# Nanobody mutations at the loop surface of a CPCC domain protein

A loop leucine of the target, a cysteine-rich CPCC domain-containing protein from Bacillota, lay at the centre of the site, contacted by CDR1, CDR3 and the framework of the starting nanobody. All structures and binding changes described here came from a computational model's assessment of predicted interfaces, not from measurement.

Target: MKKRRKLYLPDNNCSNLSEETEVVGNAPCPCCEFFTIPNDGDALAYICPVCFWEIDFFIQSEKETSDQNHGLSLSGARNNYIKYGAVMPELKIYCRSPKESEFPRK

Starting nanobody: QVQLVESGGGSVQAGGSLRLSCAASGSTFSIYVFGWFRQAPGKEREGVAALYTSDGRTYYANSVKGRFTVSLDNAKNTVYLQMNSLKPEDTALYYCAAVVKYDLDGPPRYYNEYWGQGTQVTVSA

This is the structural model for those sequences.
Amino acid sequence: MKKRRKLYLPDNNCSNLSEETEVVGNAPCPCCEFFTIPNDGDALAYICPVCFWEIDFFIQSEKETSDQNHGLSLSGARNNYIKYGAVMPELKIYCRSPKESEFPRK
Amino acid sequence: QVQLVESGGGSVQAGGSLRLSCAASGSTFSIYVFGWFRQAPGKEREGVAALYTSDGRTYYANSVKGRFTVSLDNAKNTVYLQMNSLKPEDTALYYCAAVVKYDLDGPPRYYNEYWGQGTQVTVSA
């Protein structure tokens, strides 16, 4: 059981501190597989910065549609990521490239 | 800082109802999501319900849809889990969680989780 996590904020007043408290992923995103998800994957409502999949603890299969992801299933999101570079084409502009540390074979 | 205190747990017979409460205090203005989780002995922790504070969207695990309802009282900063038609398999330690996210520009990029101590729910056959 996890009680509390460190706060990682993008804040104008704390821009230097955000570099020291930056979110560090340690688990693979279910959609893009880069290691962008913090807390060993136990990250309620966290949005992957690479593909924009929002972590949904309530879907039970990759075919089940996710209301948190606008009705998109994980299977659909994976196909979209391959095709568009994001779970939906219109979200590509918010995505960043994966960092070297986020690659699965590191 | 956010503190969460759960209450309302207890023992009930199958078919019964319980209402869990989670009172939030501290810097509550930045809470983005309230979530309910549960863990039965020997099982992995699982998500039960979530409520997004910005628009009141709710999400439920398939095992509880139609039986459980999450709601928020903004005036009291208290989230509730109404549990109806309880089954023995609902027996677990129930936790409230609150997620804080900040959006400076565009989609959220950071968060922090706060957890309550848990409240026991026991459903007898």
């Amino acid at each position: 059981m996890k009680k509390r996590r460190k706060l990682y904020l993008p804040d104008n007043n704390c821009s230097n501190l955000s570099e020291e408290t930056e979110v560090v992923g340690n688990a693979p995103c279910p959609c893009c597989e880069f290691f962008t998800i913090p807390n060993d994957g136990d990250a309620l409502a966290y949005i992957c910065p690479v593909c924009f999949w929002e972590i949904d603890f309530f879907i039970q299969s990759e075919k089940e549609t996710s209301d948190q992801n606008h009705g998109l299933s994980l299977s659909g999101a994976r196909n979209n990521y391959i095709k568009y570079g994001a779970v939906m084409p219109e979200l590509k502009i918010y995505c960043r490239s994966p960092k070297e540390s986020e690659f699965p074979r590191k | 800082q956010v503190q969460l205190v759960e209450s309302g747990g207890g023992s009930v017979q199958a078919g019964g109802s319980l209402r869990l409460s989670c009172a939030a205090s501290g810097s509550t203005f930045s809470i983005y999501v309230f979530g309910w989780f549960r863990q039965a002995p020997g099982k992995e922790r699982e998500g039960v319900a979530a409520l997004y504070t910005s628009d009141g969207r709710t999400y439920y695990a398939n095992s509880v849809k139609g039986r459980f309802t999450v709601s928020l009282d903004n005036a009291k900063n208290t989230v509730y889990l109404q549990m109806n038609s309880l089954k023995p398999e609902d027996t677990a330690l129930y936790y409230c969680a609150a997620v804080v996210k900040y959006d400076l520009d565009g989609p959220p990029r950071y968060y922090n989780e706060y957890w309550g101590q848990g409240t026991q729910v026991t459903v007898s056959a």

Residues are numbered sequentially along each chain, not by an antibody scheme. Target residues are labelled as such, and all others belong to the nanobody. Each mutant was made from, and compared with, the best design so far.

## CDR3 and the nonpolar surface

The first mutant combined V99L and P107K in CDR3. V99 had packed against the central leucine, target L44, and P107 against target F52 and Y94. The predicted effect was negative. No reliable pose emerged, so new contacts could not be assigned. Leucine may have crowded target L44, or lysine may have suited the aromatic patch poorly, but neither was tested alone.

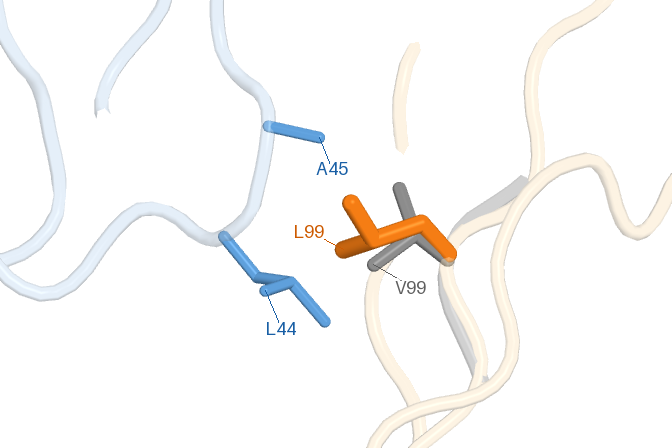
V99L near target L44 and A45, with the mutant laid onto the earlier pose; close-ups show the old side chain in gray, the new in orange and target residues in blue. In every panel, a dashed line is a polar contact in that particular model; the description keeps to bonds found in a majority of the models.

Y102R replaced a CDR3 tyrosine that rested on target L7. The modelled interface neither improved nor deteriorated. In a shifted pose, the arginine only grazed target L17, S18 and E19, while V33 gained target A45. The contact with L7 appeared dispensable.

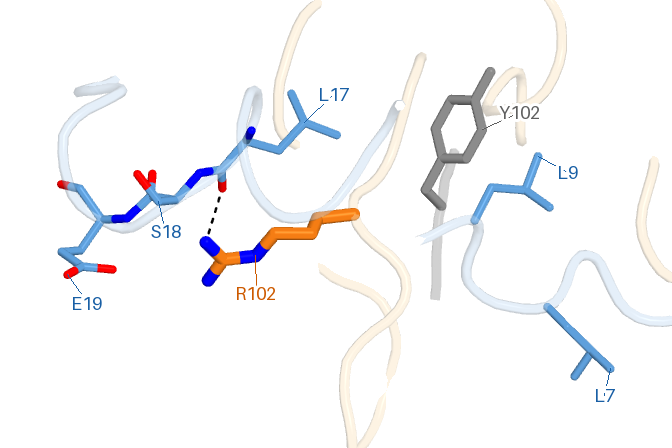
Y102R with target L7, L9, L17, S18 and E19.

R109L and N112R altered CDR3 residues that had, respectively, brushed target P10 and packed against target L7. By the score, this mutant was level with the starting design. The pose moved and neither new side chain held a contact, again suggesting that little depended on L7.

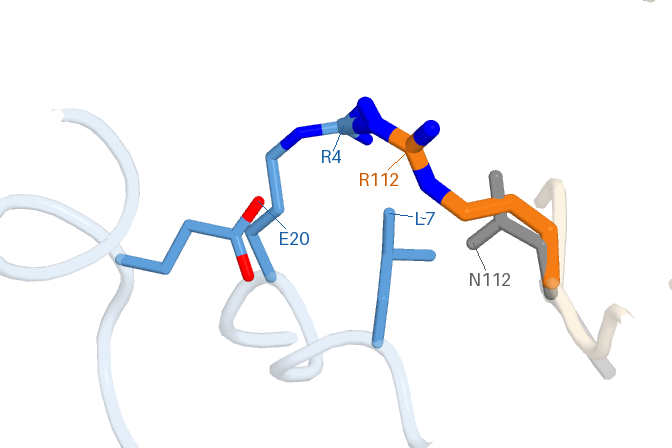
N112R with target R4, L7 and E20, the old binder laid onto the new pose.

## CDR2 and the flank of CDR3

Y59T was paired with R109G. Y59, in CDR2, had lain against target F58, D67 and Q68, and R109 had lightly touched target P10. The predicted effect was neutral. Threonine kept only target F58, and glycine skimmed target E20 and T21. As the pose shifted, P107 lost target Y94 and P108 lost target I47. The contacts did not explain why these losses were tolerated.

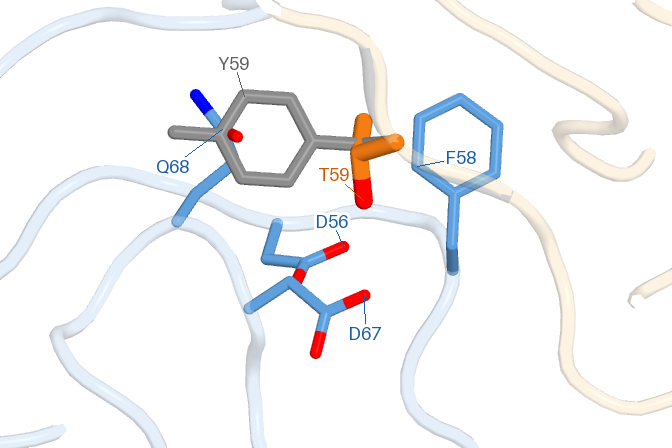
Y59T with target F58, D67 and Q68, the old binder laid onto the new pose.

The same tyrosine and arginine were then changed by Y59L and R109N. This mutant was expected to bind about as strongly as the starting design. Leucine reached target F58 and Q68, and asparagine grazed target T21 and V23. Y32 gained target Y8, while P107 and P108 lost their packing partners. At this stage, position 59 apparently did not need an aromatic ring.

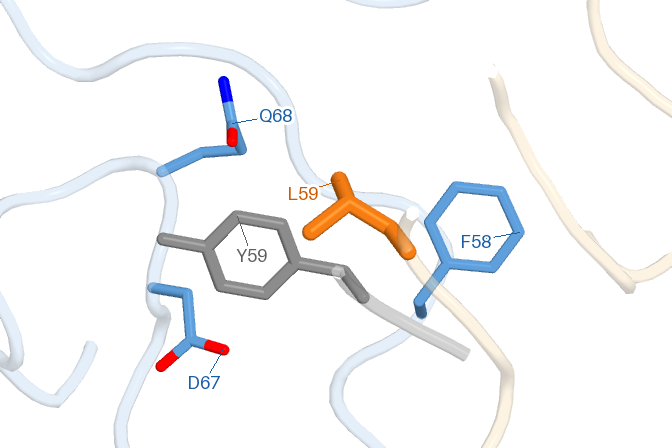
Y59L with target F58, D67 and Q68.

## Aromatic positions in the CDRs

L104Y and Y111F changed a CDR3 leucine with no persistent contact and a tyrosine packed against target A43 and Y46. Predicted binding stayed much the same. Y104 found no partner, whereas F111, in an altered pose, kept both contacts and added target P38 and L44. The ring probably mattered more here than its hydroxyl.

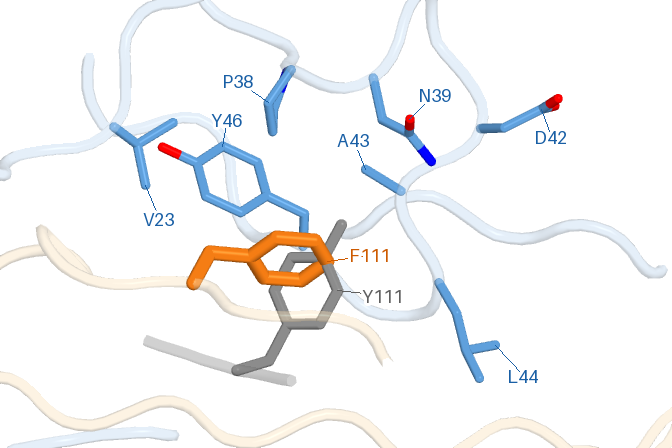
Y111F with target P38, A43, L44 and Y46.

Y114Q replaced a tyrosine at the end of CDR3 that had no stable contact with the target. The mutant was neither superior nor inferior by the score. The pose shifted, but glutamine came only marginally within reach of target L9.

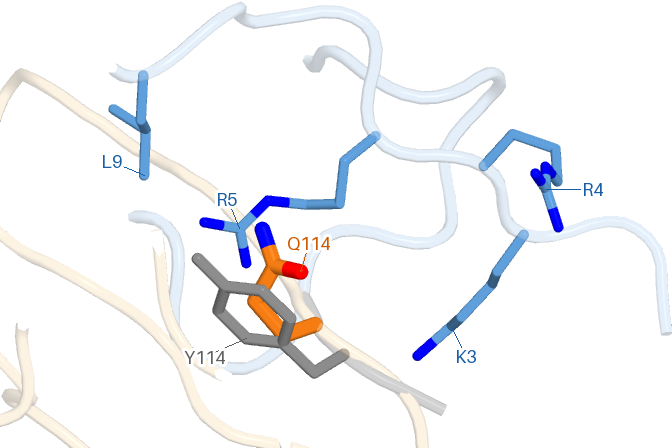
Y114Q with target K3, R4, R5 and L9.

Y114L put an aliphatic side chain at the same unengaged position. The modelled interface was of similar quality. Leucine made no lasting contact, and Y59 slipped off target Q68. Tolerance of both polar and nonpolar replacements suggested that position 114 lay outside the working interface.

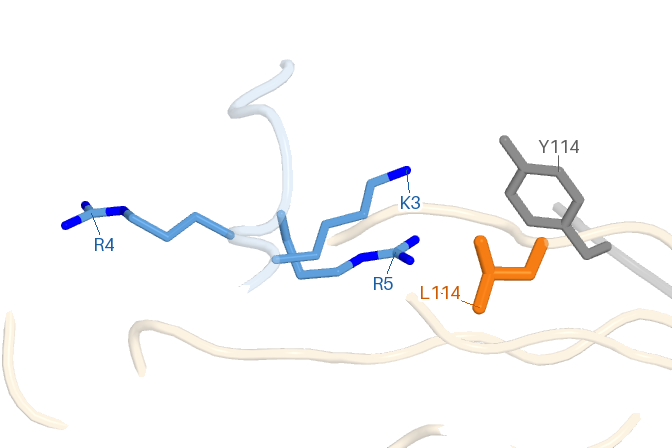
Y114L with target K3, R4 and R5.

Y52H was combined with Y102W. Y52, in CDR2, had packed against and hydrogen-bonded to target Q68, and Y102 had contacted target L7. There was no appreciable predicted effect. Neither new ring engaged the target steadily. The shifted pose also lacked the salt bridge from framework R45 to target D42 and the packing of P107, so the contacts did not account for the result.

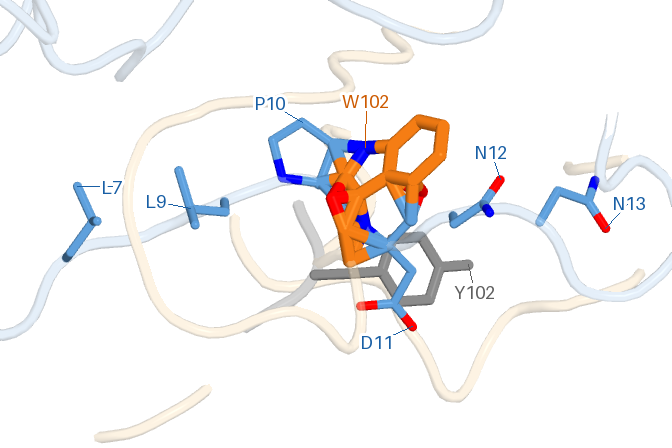
Y102W with target L7, L9 and P10.

Y52T and Y114K replaced the tyrosine bonded to target Q68 and the unengaged CDR3 tyrosine. The mutant was an equally good predicted binder. Threonine settled against target F58, and lysine found no steady partner. In the new pose, V33 left target L44, and P107 left target F52 and Y94. The hydrogen bond from Y52 therefore seemed inessential.

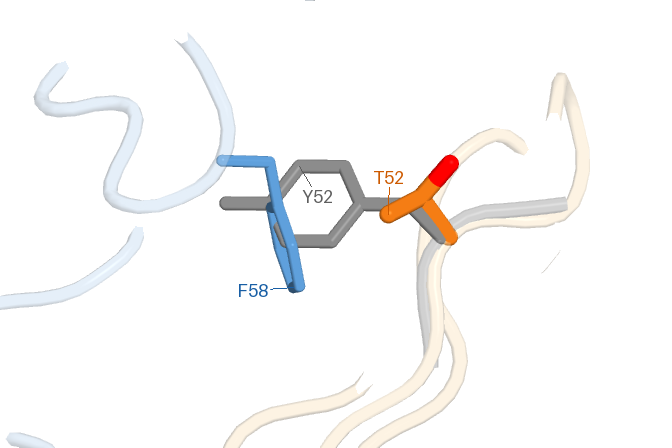
Y52T with target F58, the old binder laid onto the new pose.

## The backbone around target L44 and A45

E113Q exchanged an acid for its amide in CDR3, where the glutamate had hydrogen-bonded to the backbone of target L44. The modelled interface improved greatly, and this mutant became the best design so far. Glutamine kept the bond while the nanobody repositioned. Framework K65 formed a salt bridge with target D67, P107 met target E22, and P108 made a backbone hydrogen bond with target V23. Y52 no longer packed on target Q68, nor P107 on target F52 and Y94.

The gain belonged to this single mutation. Removing a negative charge near target D42 probably relieved repulsion, and an amide can donate hydrogen bonds to backbone carbonyls, which a charged carboxylate cannot.

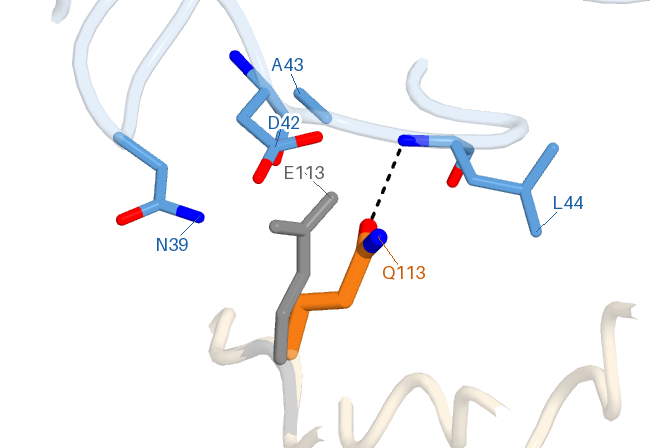
E113Q with target N39, D42, A43 and L44, the old binder laid onto the new pose.

V33A and K101R were added to the E113Q design. V33, in CDR1, had packed against target L44, while K101, in CDR3, had no steady contact in that design. The result was a much better predicted binder, and both mutations were carried forward. Arginine hydrogen-bonded to the backbone of target A45 and packed against target I47, whereas alanine just brushed target A45. Y32 gained target A45, and P107 and P108 returned to target F52 and I47, giving up target E22 and V23. The longer arginine may have anchored CDR3 while the smaller alanine made room, although their contributions were not separated.

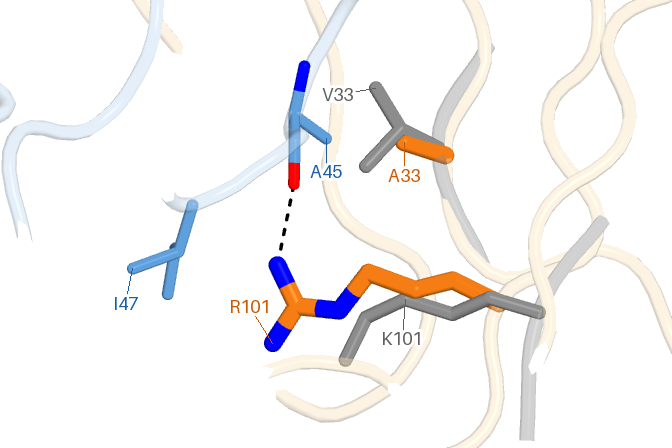
K101R and V33A with target A45 and I47, the old binder laid onto the new pose.

## CDR2 beside target D67 and Q68

S54I and Y59L were introduced together in CDR2. S54 had lacked a regular partner, and Y59 had packed against target F58, D67 and Q68. This mutant was expected to be a far weaker binder and was not kept. Isoleucine contacted target R5, leucine kept target F58 and Q68 but lost D67, and Y52 regained target Q68. Because Y59L had been tolerated earlier alongside R109N, either S54I was responsible or the tyrosine had become more important in the current pose.

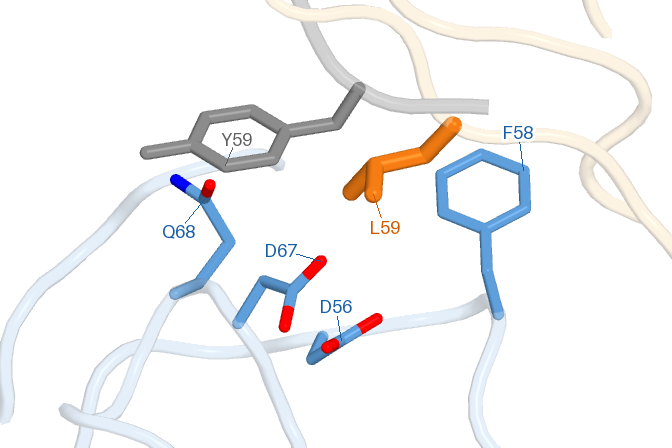
Y59L with target F58, D67 and Q68.

## The CDR3 tip and target F52 and Y94

F29Y and G106Y altered a CDR1 residue that grazed target Y8 and P10 and a CDR3 glycine that grazed target F52 and Y94. The mutant matched the best design so far by the score. Y29 made no steady contact, but Y106 packed against target I47, P49 and F52 and hydrogen-bonded to the I47 backbone. P107 and P108 moved from target F52 and I47 to target E22 and V23, and F37 lost target L44. The new ring seemed to displace existing contacts, leaving no net gain.

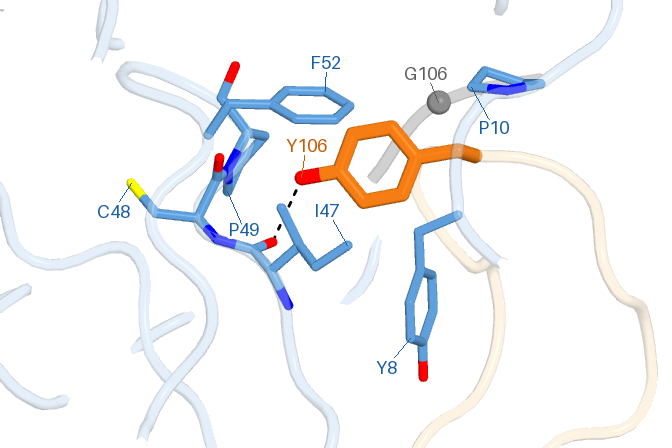
G106Y with target I47, P49 and F52, the old binder laid onto the new pose.

P107V was paired with R109E. P107 had packed against target P49 and F52, and R109 had skimmed target residues E20 to V23. The predicted effect was positive, and the mutant became the best design so far. Valine packed against target Y94, while glutamate held no contact. A33 now met target L44, and F37 and R45 packed against target D42. F37 lost target L44, and Y52 lost target A45 and a hydrogen bond to target E54. Valine may have kept the tip nonpolar while letting the loop reseat, but neither mutation was isolated.

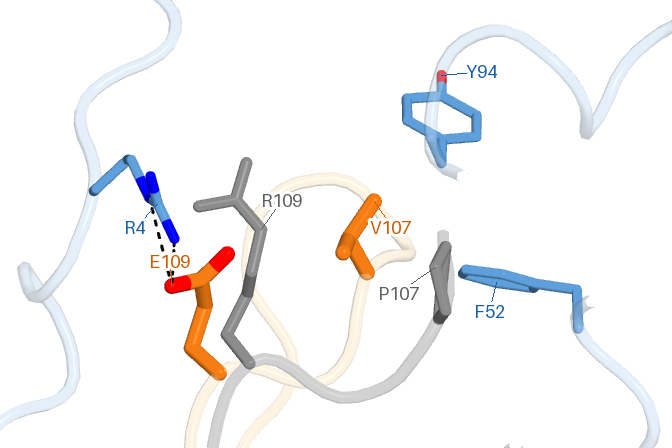
P107V and R109E with target R4, F52 and Y94, the old binder laid onto the new pose.

## CDR1 and the interface rim

F34Y and N112K changed a CDR1 residue in marginal contact with target L44 and a CDR3 residue that by then had no steady partner. The modelled interface was essentially as good as before. Tyrosine likewise only brushed target L44 and lysine stayed unengaged, consistent with both positions being peripheral.

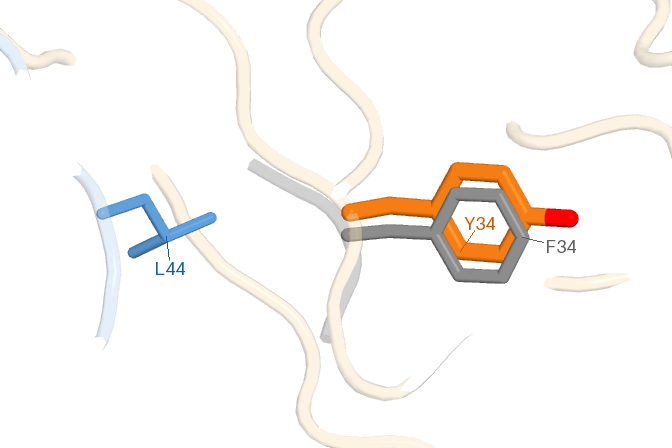
F34Y, from the mutant with N112K, beside target L44.

F34Y, at the same marginal contact, was also combined with R57K in CDR2, where arginine had formed a salt bridge with target D67. No real change in binding was predicted. Y34 again grazed target L44, lysine did not maintain the bridge, and Y110 gained target L9. The bridge may have contributed little, or the new packing may have offset its loss.

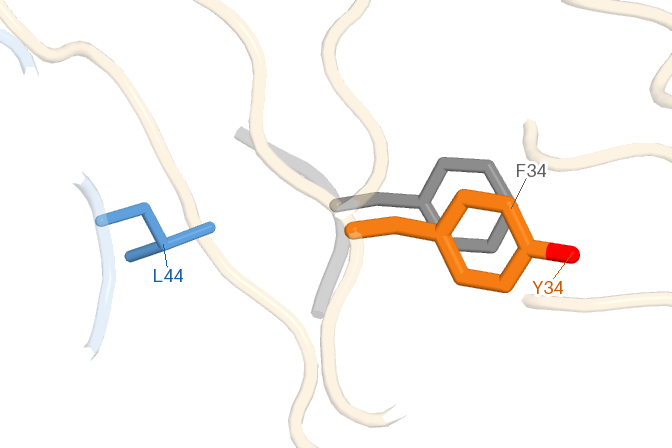
F34Y, from the mutant with R57K, beside target L44.

## What the predictions favor

The best design overall carried V33A, K101R, P107V, R109E and E113Q. It was a far better predicted binder than the starting nanobody, and its interface was modelled with confidence.

Final nanobody: QVQLVESGGGSVQAGGSLRLSCAASGSTFSIYAFGWFRQAPGKEREGVAALYTSDGRTYYANSVKGRFTVSLDNAKNTVYLQMNSLKPEDTALYYCAAVVRYDLDGVPEYYNQYWGQGTQVTVSA

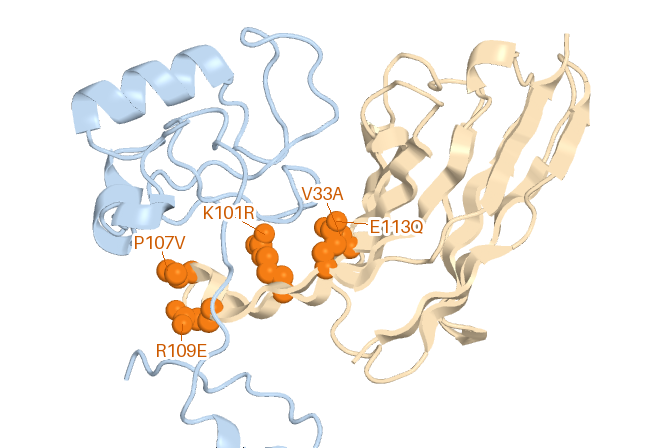
The final complex, with the target in pale blue, the nanobody in pale orange and the side chains that differ from the start as orange spheres.

The predictions favored hydrogen-bond donors directed at the target backbone from D42 to A45. The clearest preference was for neutral glutamine over glutamate at position 113, which in the final design bonded to both target D42 and L44. Arginine at 101, favored together with alanine at 33, bonded to target A45 and formed a salt bridge with target E54.

Around these polar contacts, the favored design enclosed target L44 with the small side chains of A33, A50 and V99 and an aromatic ring at 111. Nonpolar V107 and P108 covered target Y94, I47 and F52. Y59 lay across target F58, D67 and Q68, and framework R45 paired with target D42.

The predictions argued against an acid at 113, against V99L with P107K, and against S54I with Y59L. The substitutions tried at 29, 34, 52, 102, 104, 112 and 114 offered no predicted gain, and extra contacts alone, as with Y106, did not make a stronger predicted binder.